Q: Which surface of the target, a Mycobacterium anti-sigma factor antagonist, does this antibody Fv cover?
The target sequence is: MNLTLTSDSTSQSAILHIDGDVEYTTASALVEAAGKLLADHPVLRDLHLDCAQMTLCDSAGISALLTIHLRTSAAGVHLHLDRRPDFLERLLDITGILEHLTAAPNVRSRRRADAVDMADESGVV
The starting design is: VH: EVQLQQSGPELVKPGASVKMSCKASGYLSFFDIFHWVKQKPGQGLEWIGYIPLEFGLFKYNEKFKGKATLTSDKSSSTAYMELSSLASEDSAVYYCARVDKETPEEYWGQGTLVTVSA VL: NIMMTQSPSSLAVSAGEKVTMSCKSSQSLLRSRFNENLLAWYQQKPGQSPKLLIYWASNRASGVPDRFTGSGSGTDFTLTISSVQAEDLAVYYCHQWYSTNTFGGGTKLEIK

Computed backbone of the complex, before any changes:
Amino acid sequence: MNLTLTSDSTSQSAILHIDGDVEYTTASALVEAAGKLLADHPVLRDLHLDCAQMTLCDSAGISALLTIHLRTSAAGVHLHLDRRPDFLERLLDITGILEHLTAAPNVRSRRRADAVDMADESGVV
Amino acid sequence: EVQLQQSGPELVKPGASVKMSCKASGYLSFFDIFHWVKQKPGQGLEWIGYIPLEFGLFKYNEKFKGKATLTSDKSSSTAYMELSSLASEDSAVYYCARVDKETPEEYWGQGTLVTVSA
Amino acid sequence: NIMMTQSPSSLAVSAGEKVTMSCKSSQSLLRSRFNENLLAWYQQKPGQSPKLLIYWASNRASGVPDRFTGSGSGTDFTLTISSVQAEDLAVYYCHQWYSTNTFGGGTKLEIK
């Protein structure tokens, strides 16, 4: 698995390009890369995972995406899964987790608790 | 071969709650999803919602929000549905169904009859 | 919300006859990315759980006899039984999962 980073000049949007398999031997590296990106870019608003060259995603891969979503949500960053290949699109559709993984972050943390999260579930605990 | 065994029939009073189970036997995948479906006597099928076995993310038909609560327990391969504030319109057979993500095959439980009697 | 309308609500035929039943949706069920219609047909025999017959409008599920044929696309779908058998006594439901999940009202098939 190879990971490359592209960010815009404002550091508010970043793209993490995924090339290869996301499975139990590589999934932790993806989580670590996303975590470091969030730490290094405190003004980030959008994180895009470019999935066009992803070749495999097993249960460890799904767990990694869920972990990344938890961290992006906690940081007020919107996670996107861009250019999903057919196998990934079917996997996320069948499991029903795509909407959760790409949901906008809780606006309460961005507005210092002025808003009530109107969604009745908050995802993985 | 997967089989789904649902909990037995329930006779309950209005205002009560009931929690039913759907236990899977055989091999289960991390990506398995359990659907719940209602059927009133002599009537058609109505989708309630689904829950993935491995994680607590769920989707409900808006009609059943506040009525049904879906949970799962991976260690026992069991999905649960709780119905609250039961009324006569909740008298039905409730089915669970497992979707196989690799082949669009479905496995259905035998149904749980719920009767709400004044 | 997608409405699903089945017709007729019931019919009776003799064994060996051809049966055709209709399912119509209030909006297209075609997922264009995969060229797939997100429509299934279910059979429910008296006193039994539903059984999947057809998925993606035209694909037979495992173990389903060749006499069952699904056809159609977009908003108009048909289930055909080419030579009805006595064991085909059931209610037949269409089901969409394009947006949420909706079942049709069913078509009851009786054998004279």

A: The site is a mostly helical face with adjoining loops, mixing hydrophobic and charged side chains. The starting design has no reliable placement on it. All structures and binding changes here are computed, with nothing measured in a lab. H: and L: mark the antibody's heavy and light chains, each numbered sequentially; residues without a prefix belong to the target.

Q: What happens with H:F31E, H:F58A and H:T103I?

A: The design ranks far higher and becomes the current lead. It now has a defined pose, with H:Glu31 in CDR-H1 lying against Leu91 and Thr95, plausibly through its side-chain carbons. H:Ala58 in CDR-H2 and H:Ile103 in CDR-H3 make no consistent target contact, but any of the three mutations could contribute.

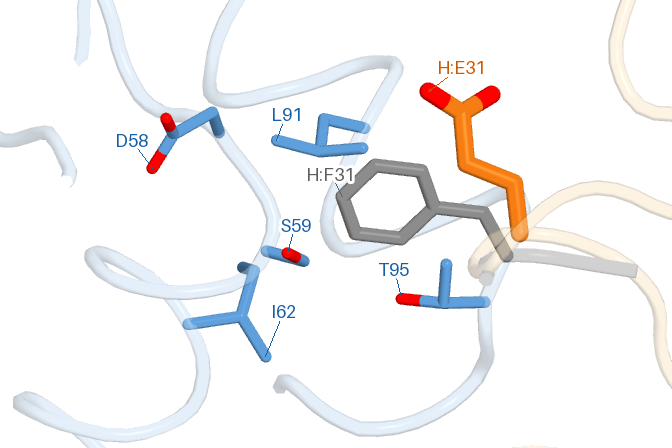
H:F31E is shown with the old side chain gray, the new one orange, and target residues including Leu91 and Thr95 blue. The close-ups each come from a single predicted structure, whose polar contacts are dashed; some don't hold up in repeat predictions, and the text doesn't count them.

Q: And H:E31F with L:F34L?

A: Predicted affinity falls sharply, and the model cannot place the variant reliably. In the lead, H:Glu31 meets Leu91 and Thr95, while L:Phe34 in CDR-L1 rests against Asp86, Glu89 and Arg90. A flat ring can cover the carbon portions of such charged side chains, which leucine may do less well. Either mutation could be responsible.

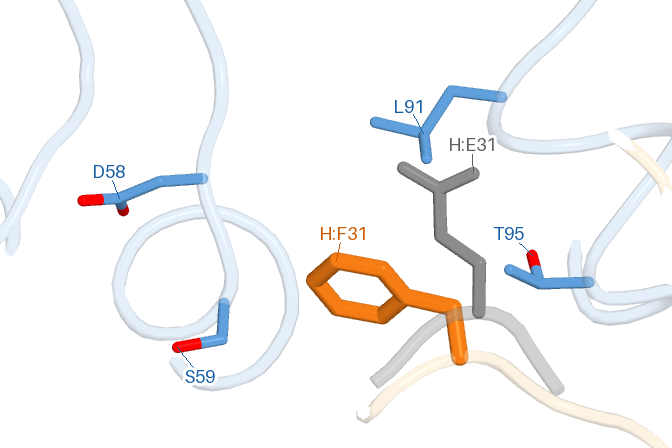
H:E31F is shown near Asp58, Ser59, Leu91 and Thr95.

Q: How about H:F30T and L:F34Q?

A: This variant ranks far lower, with no dependable pose. The lead's H:Phe30 in CDR-H1 covers Asp58, Ser59 and Leu91, and threonine is probably too small to do the same. Glutamine likewise removes the L:Phe34 ring beside Arg90, so each chain gives up aromatic packing.

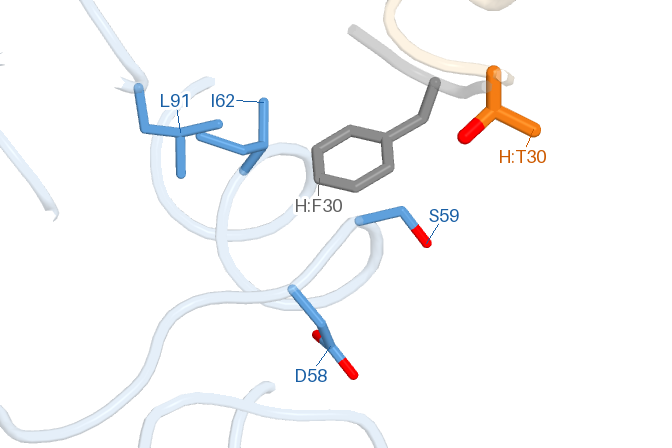
H:F30T is shown with Asp58, Ser59, Ile62 and Leu91.

Q: What do H:I33Y, H:L57E and L:R31L do?

A: A much weaker binder is expected, and its placement is uncertain. Tyrosine may crowd Thr95, which H:Ile33 touches. Glutamate puts a charge where H:Leu57 meets Leu66 and His100, and leucine cannot keep the salt bridge from L:Arg31 to Asp93. The step does not separate these possible costs.

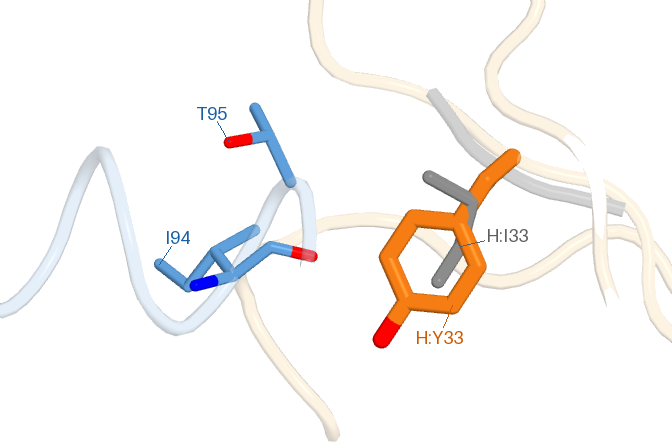
H:I33Y is shown beside Ile94 and Thr95.

Q: What about H:P52N and H:F55W, both in CDR-H2?

A: Predicted affinity rises, making this the current lead. H:Pro52 only grazes Thr95 and Ile97, whereas asparagine, with its amide group, hydrogen bonds to the Thr95 backbone. H:Trp55 keeps phenylalanine's contacts with Ile62 and Leu66, extends to Ser59 and Ile97, and hydrogen bonds to Ser63. Nearby, H:Leu57 also reaches Ile97. Both mutations add contacts, so neither gets sole credit.

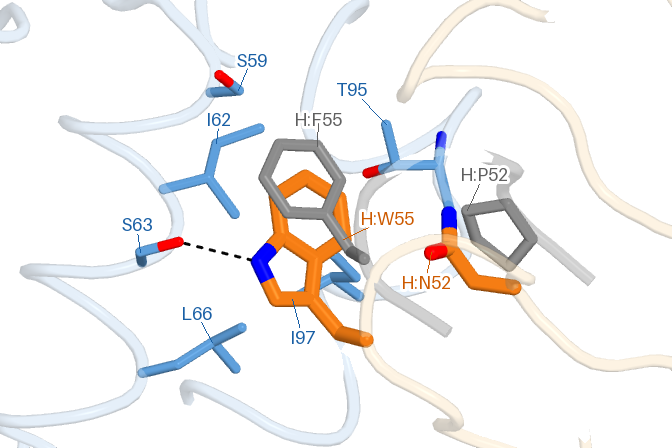
H:F55W and H:P52N are shown with Ser59, Ile62, Ser63, Leu66, Thr95 and Ile97.

Q: How does the design fare with L:R33S and L:F34L?

A: It ranks much lower and loses its defined pose. In the lead, L:Arg33 forms salt bridges with Asp86 and Glu89 and hydrogen bonds to the Arg84 backbone. Serine has neither the charge nor the reach for this, and the neighboring L:Phe34 ring disappears at the same time.

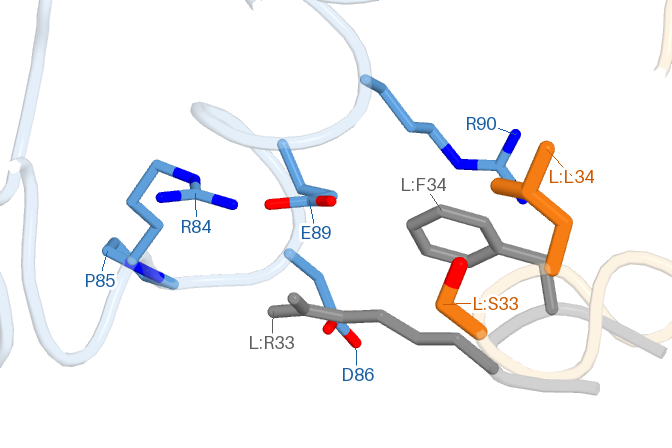
L:R33S and L:F34L are shown with Arg84, Asp86, Glu89 and Arg90.

Q: And H:Y50R, H:L57G and H:K59L?

A: Predicted affinity falls steeply, with no trustworthy pose left. These CDR-H2 positions all engage the target in the lead. H:Tyr50 lies against Gly96 and hydrogen bonds to its backbone, H:Leu57 contacts Leu66, Ile97 and His100, and H:Lys59 pairs with Glu99. Losing the ring, the hydrophobic bulk or the charge pairing could each matter.

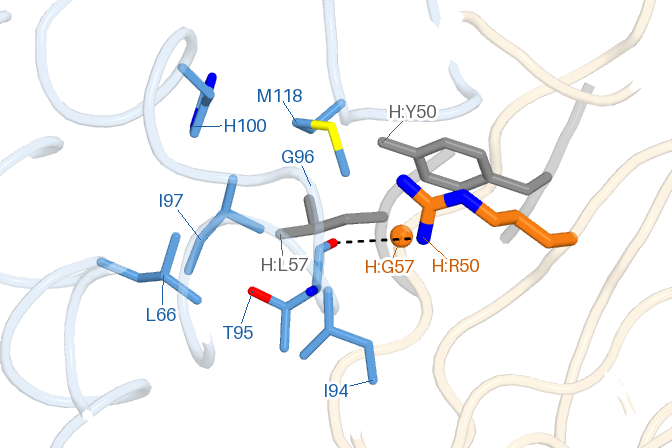
H:Y50R and H:L57G are shown with Leu66, Gly96, Ile97 and His100.

Q: What comes of H:L57R, H:K101D and L:R31L?

A: The variant is expected to be a far weaker binder, again without a reliable placement. Arginine brings charge to the largely hydrophobic site of H:Leu57. Replacing L:Arg31 removes a possible repulsion from Arg90, but also the Asp93 salt bridge. H:Lys101 in CDR-H3 only brushes Ile94, making it a less obvious cause.

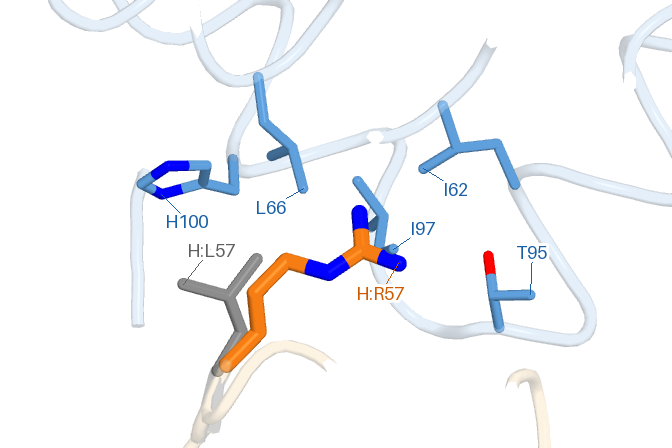
H:L57R is shown with Ile62, Leu66, Ile97 and His100.

Q: What about H:W55F with H:L57I?

A: This ranks higher and takes over as the current lead. The restored H:Phe55 contacts Ser59, Ile62 and Leu66, giving up tryptophan's Ile97 contact and Ser63 hydrogen bond. H:Ile57 meets Leu66, Ile97 and His100, just as leucine does. The contacts do not explain the gain, though they suggest that the Ser63 bond is dispensable.

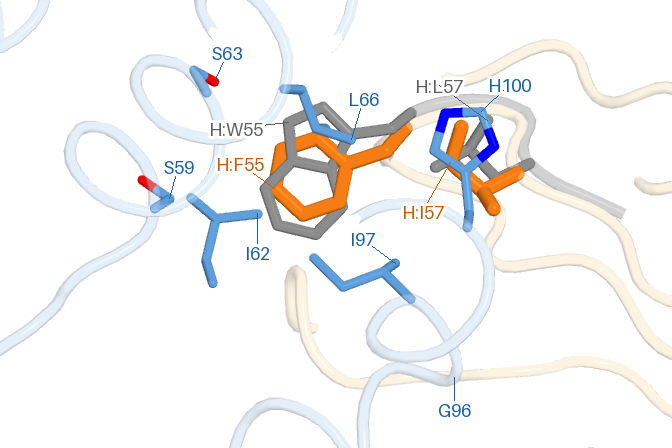
H:W55F and H:L57I are shown with Ser59, Ile62, Ser63, Leu66, Ile97 and His100.

Q: How do H:V99T, H:K101G and H:P104I in CDR-H3 compare?

A: Predicted affinity is essentially unchanged, so the lead stays. H:99 and H:104 have no lasting target contact before or after, and H:101 only skims Ile94 as lysine or glycine. These side chains seem to contribute little.

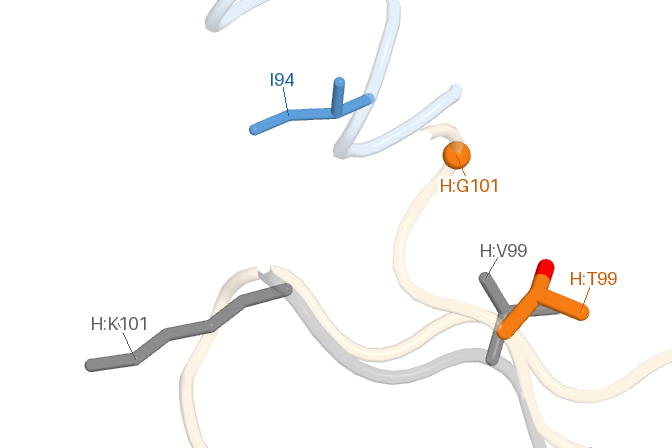
H:K101G and H:V99T are shown with Ile94.

Q: And L:R31Y with L:F34K?

A: The design ranks far lower. L:Tyr31 makes no consistent contact, so the Asp93 salt bridge is gone. L:Lys34 replaces the ring's packing with a positive charge close to Arg90, which probably repels it. The pose moves, and although H:Phe55 picks up Ile97, L:Glu36 loses its salt bridge with Arg90.

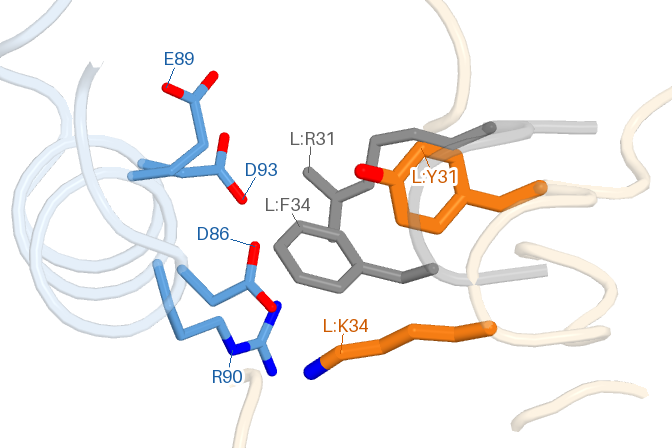
L:F34K and L:R31Y are shown with Asp86, Glu89, Arg90 and Asp93.

Q: What happens with H:I33L and L:L38N?

A: The ranking holds about level, and the lead is kept. H:Leu33, similar in size to isoleucine, retains the Thr95 contact and adds Gly96. L:38 in CDR-L1 has no regular contact either way. L:Arg31 is no longer close to Arg90, without evident benefit.

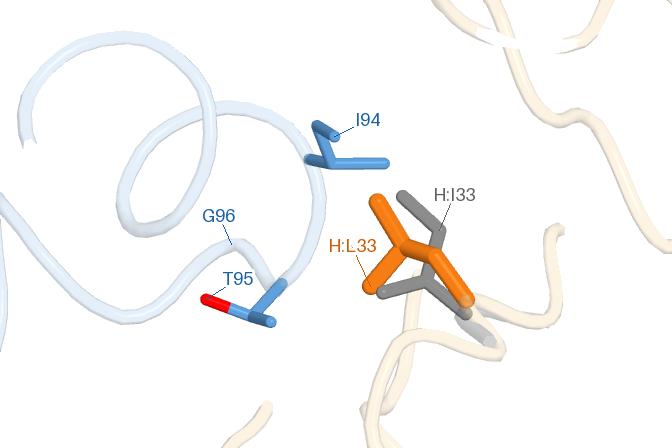
H:I33L is shown with Ile94, Thr95 and Gly96.

Q: And H:I33L paired with L:N101H?

A: It is expected to bind about as well as the lead, which remains in place. The pose moves, but H:Leu33 again touches Thr95 and Gly96, while L:101 in CDR-L3 engages the target with neither side chain. Leucine and isoleucine appear interchangeable at H:33.

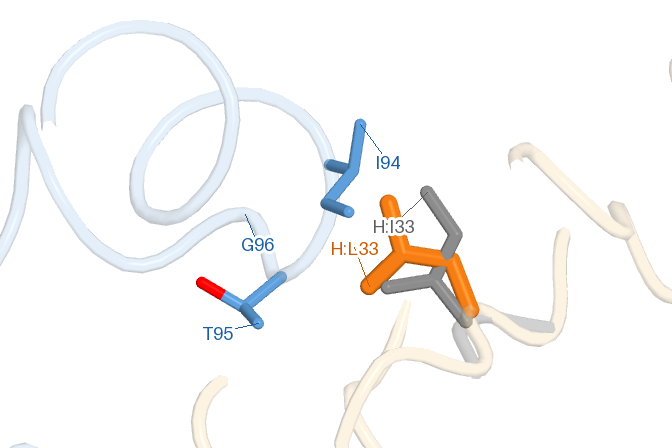
H:I33L is drawn beside Ile94, Thr95 and Gly96.

Q: What do H:K101G and L:A61Y do?

A: Predicted affinity hardly moves, and neither mutation is kept. H:101 still just grazes Ile94, and L:61 in CDR-L2 makes no consistent contact as alanine or tyrosine. An added ring probably helps little when it does not meet the target.

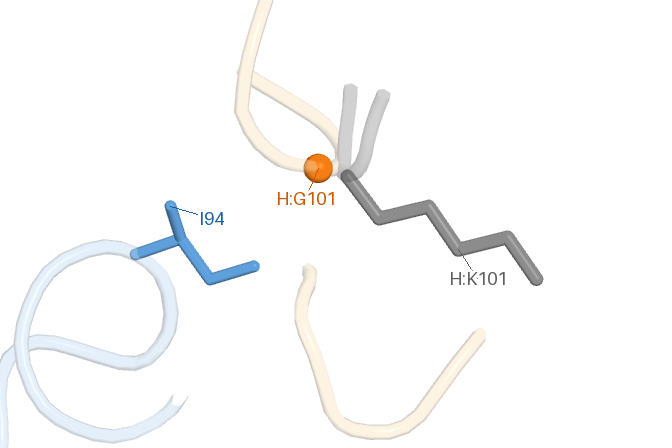
H:K101G is shown near Ile94.

Q: How about H:E31D and L:R33I?

A: A far weaker binder is expected. The shorter H:Asp31 keeps glutamate's contacts with Ile94 and Thr95 but loses Leu91. L:Ile33 still lies against Glu89, yet lacks arginine's salt bridges to Asp86 and Glu89 and its hydrogen bond to the Arg84 backbone. Those polar losses are a plausible cause, though the shortened H:31 may also count.

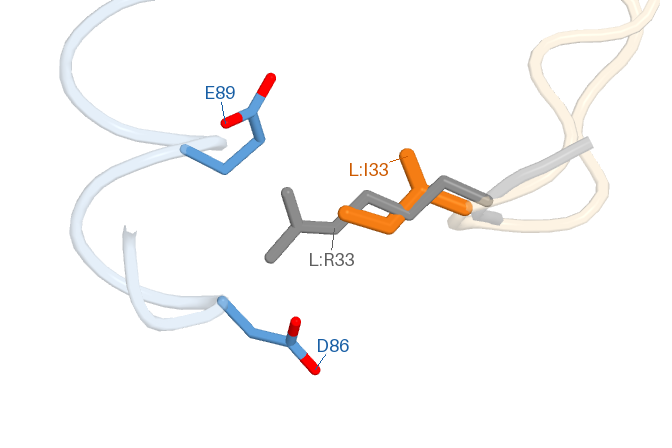
L:R33I is shown with Asp86 and Glu89.

Q: Which design is best overall?

A: The lead from the H:W55F and H:L57I step, which ranks far above the start and has a confidently modelled interface. It carries H:F31E, H:P52N, H:L57I, H:F58A and H:T103I, with the light chain unchanged.
Its sequence is: VH: EVQLQQSGPELVKPGASVKMSCKASGYLSFEDIFHWVKQKPGQGLEWIGYINLEFGIAKYNEKFKGKATLTSDKSSSTAYMELSSLASEDSAVYYCARVDKEIPEEYWGQGTLVTVSA VL: NIMMTQSPSSLAVSAGEKVTMSCKSSQSLLRSRFNENLLAWYQQKPGQSPKLLIYWASNRASGVPDRFTGSGSGTDFTLTISSVQAEDLAVYYCHQWYSTNTFGGGTKLEIK

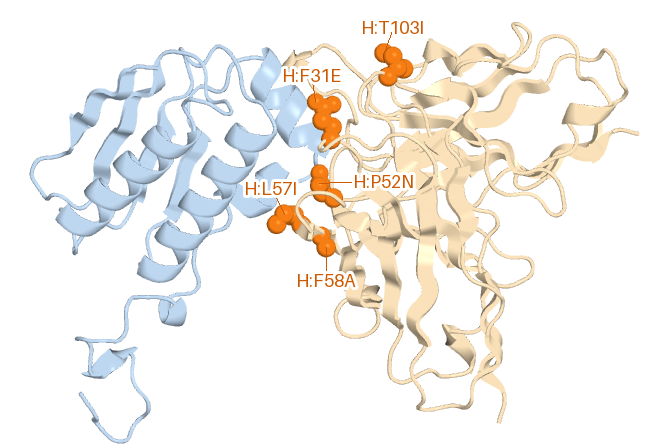
The whole complex is shown with the target pale blue, the binder pale orange, and side chains that differ from the start as orange spheres.

Q: What does this target want from a binder?

A: Since mutations come in groups, individual preferences are inferences. On the heavy chain, the predictions favor phenylalanine at H:30 and H:55 and an aliphatic side chain at H:57, covering the hydrophobic surface of Ile62, Leu66, Leu91 and Ile97. They favor glutamate at H:31, and isoleucine or leucine at H:33, against Thr95. H:Asn52 and H:Tyr50 supply hydrogen bonds to the backbone of Thr95 and Gly96, and H:Lys59 pairs with Glu99.

On the light chain, they favor matched charges in CDR-L1: L:Arg31 for Asp93, L:Arg33 for Asp86 and Glu89, and L:Glu36 for Arg90, with the L:Phe34 ring packed among them.

The predictions argue against charge or glycine at H:57, removing the rings at H:30 or L:34, lysine at L:34, and replacing L:Arg31 or L:Arg33 with uncharged residues. Mutations at positions with little target contact offer no evident gain once the pose is established.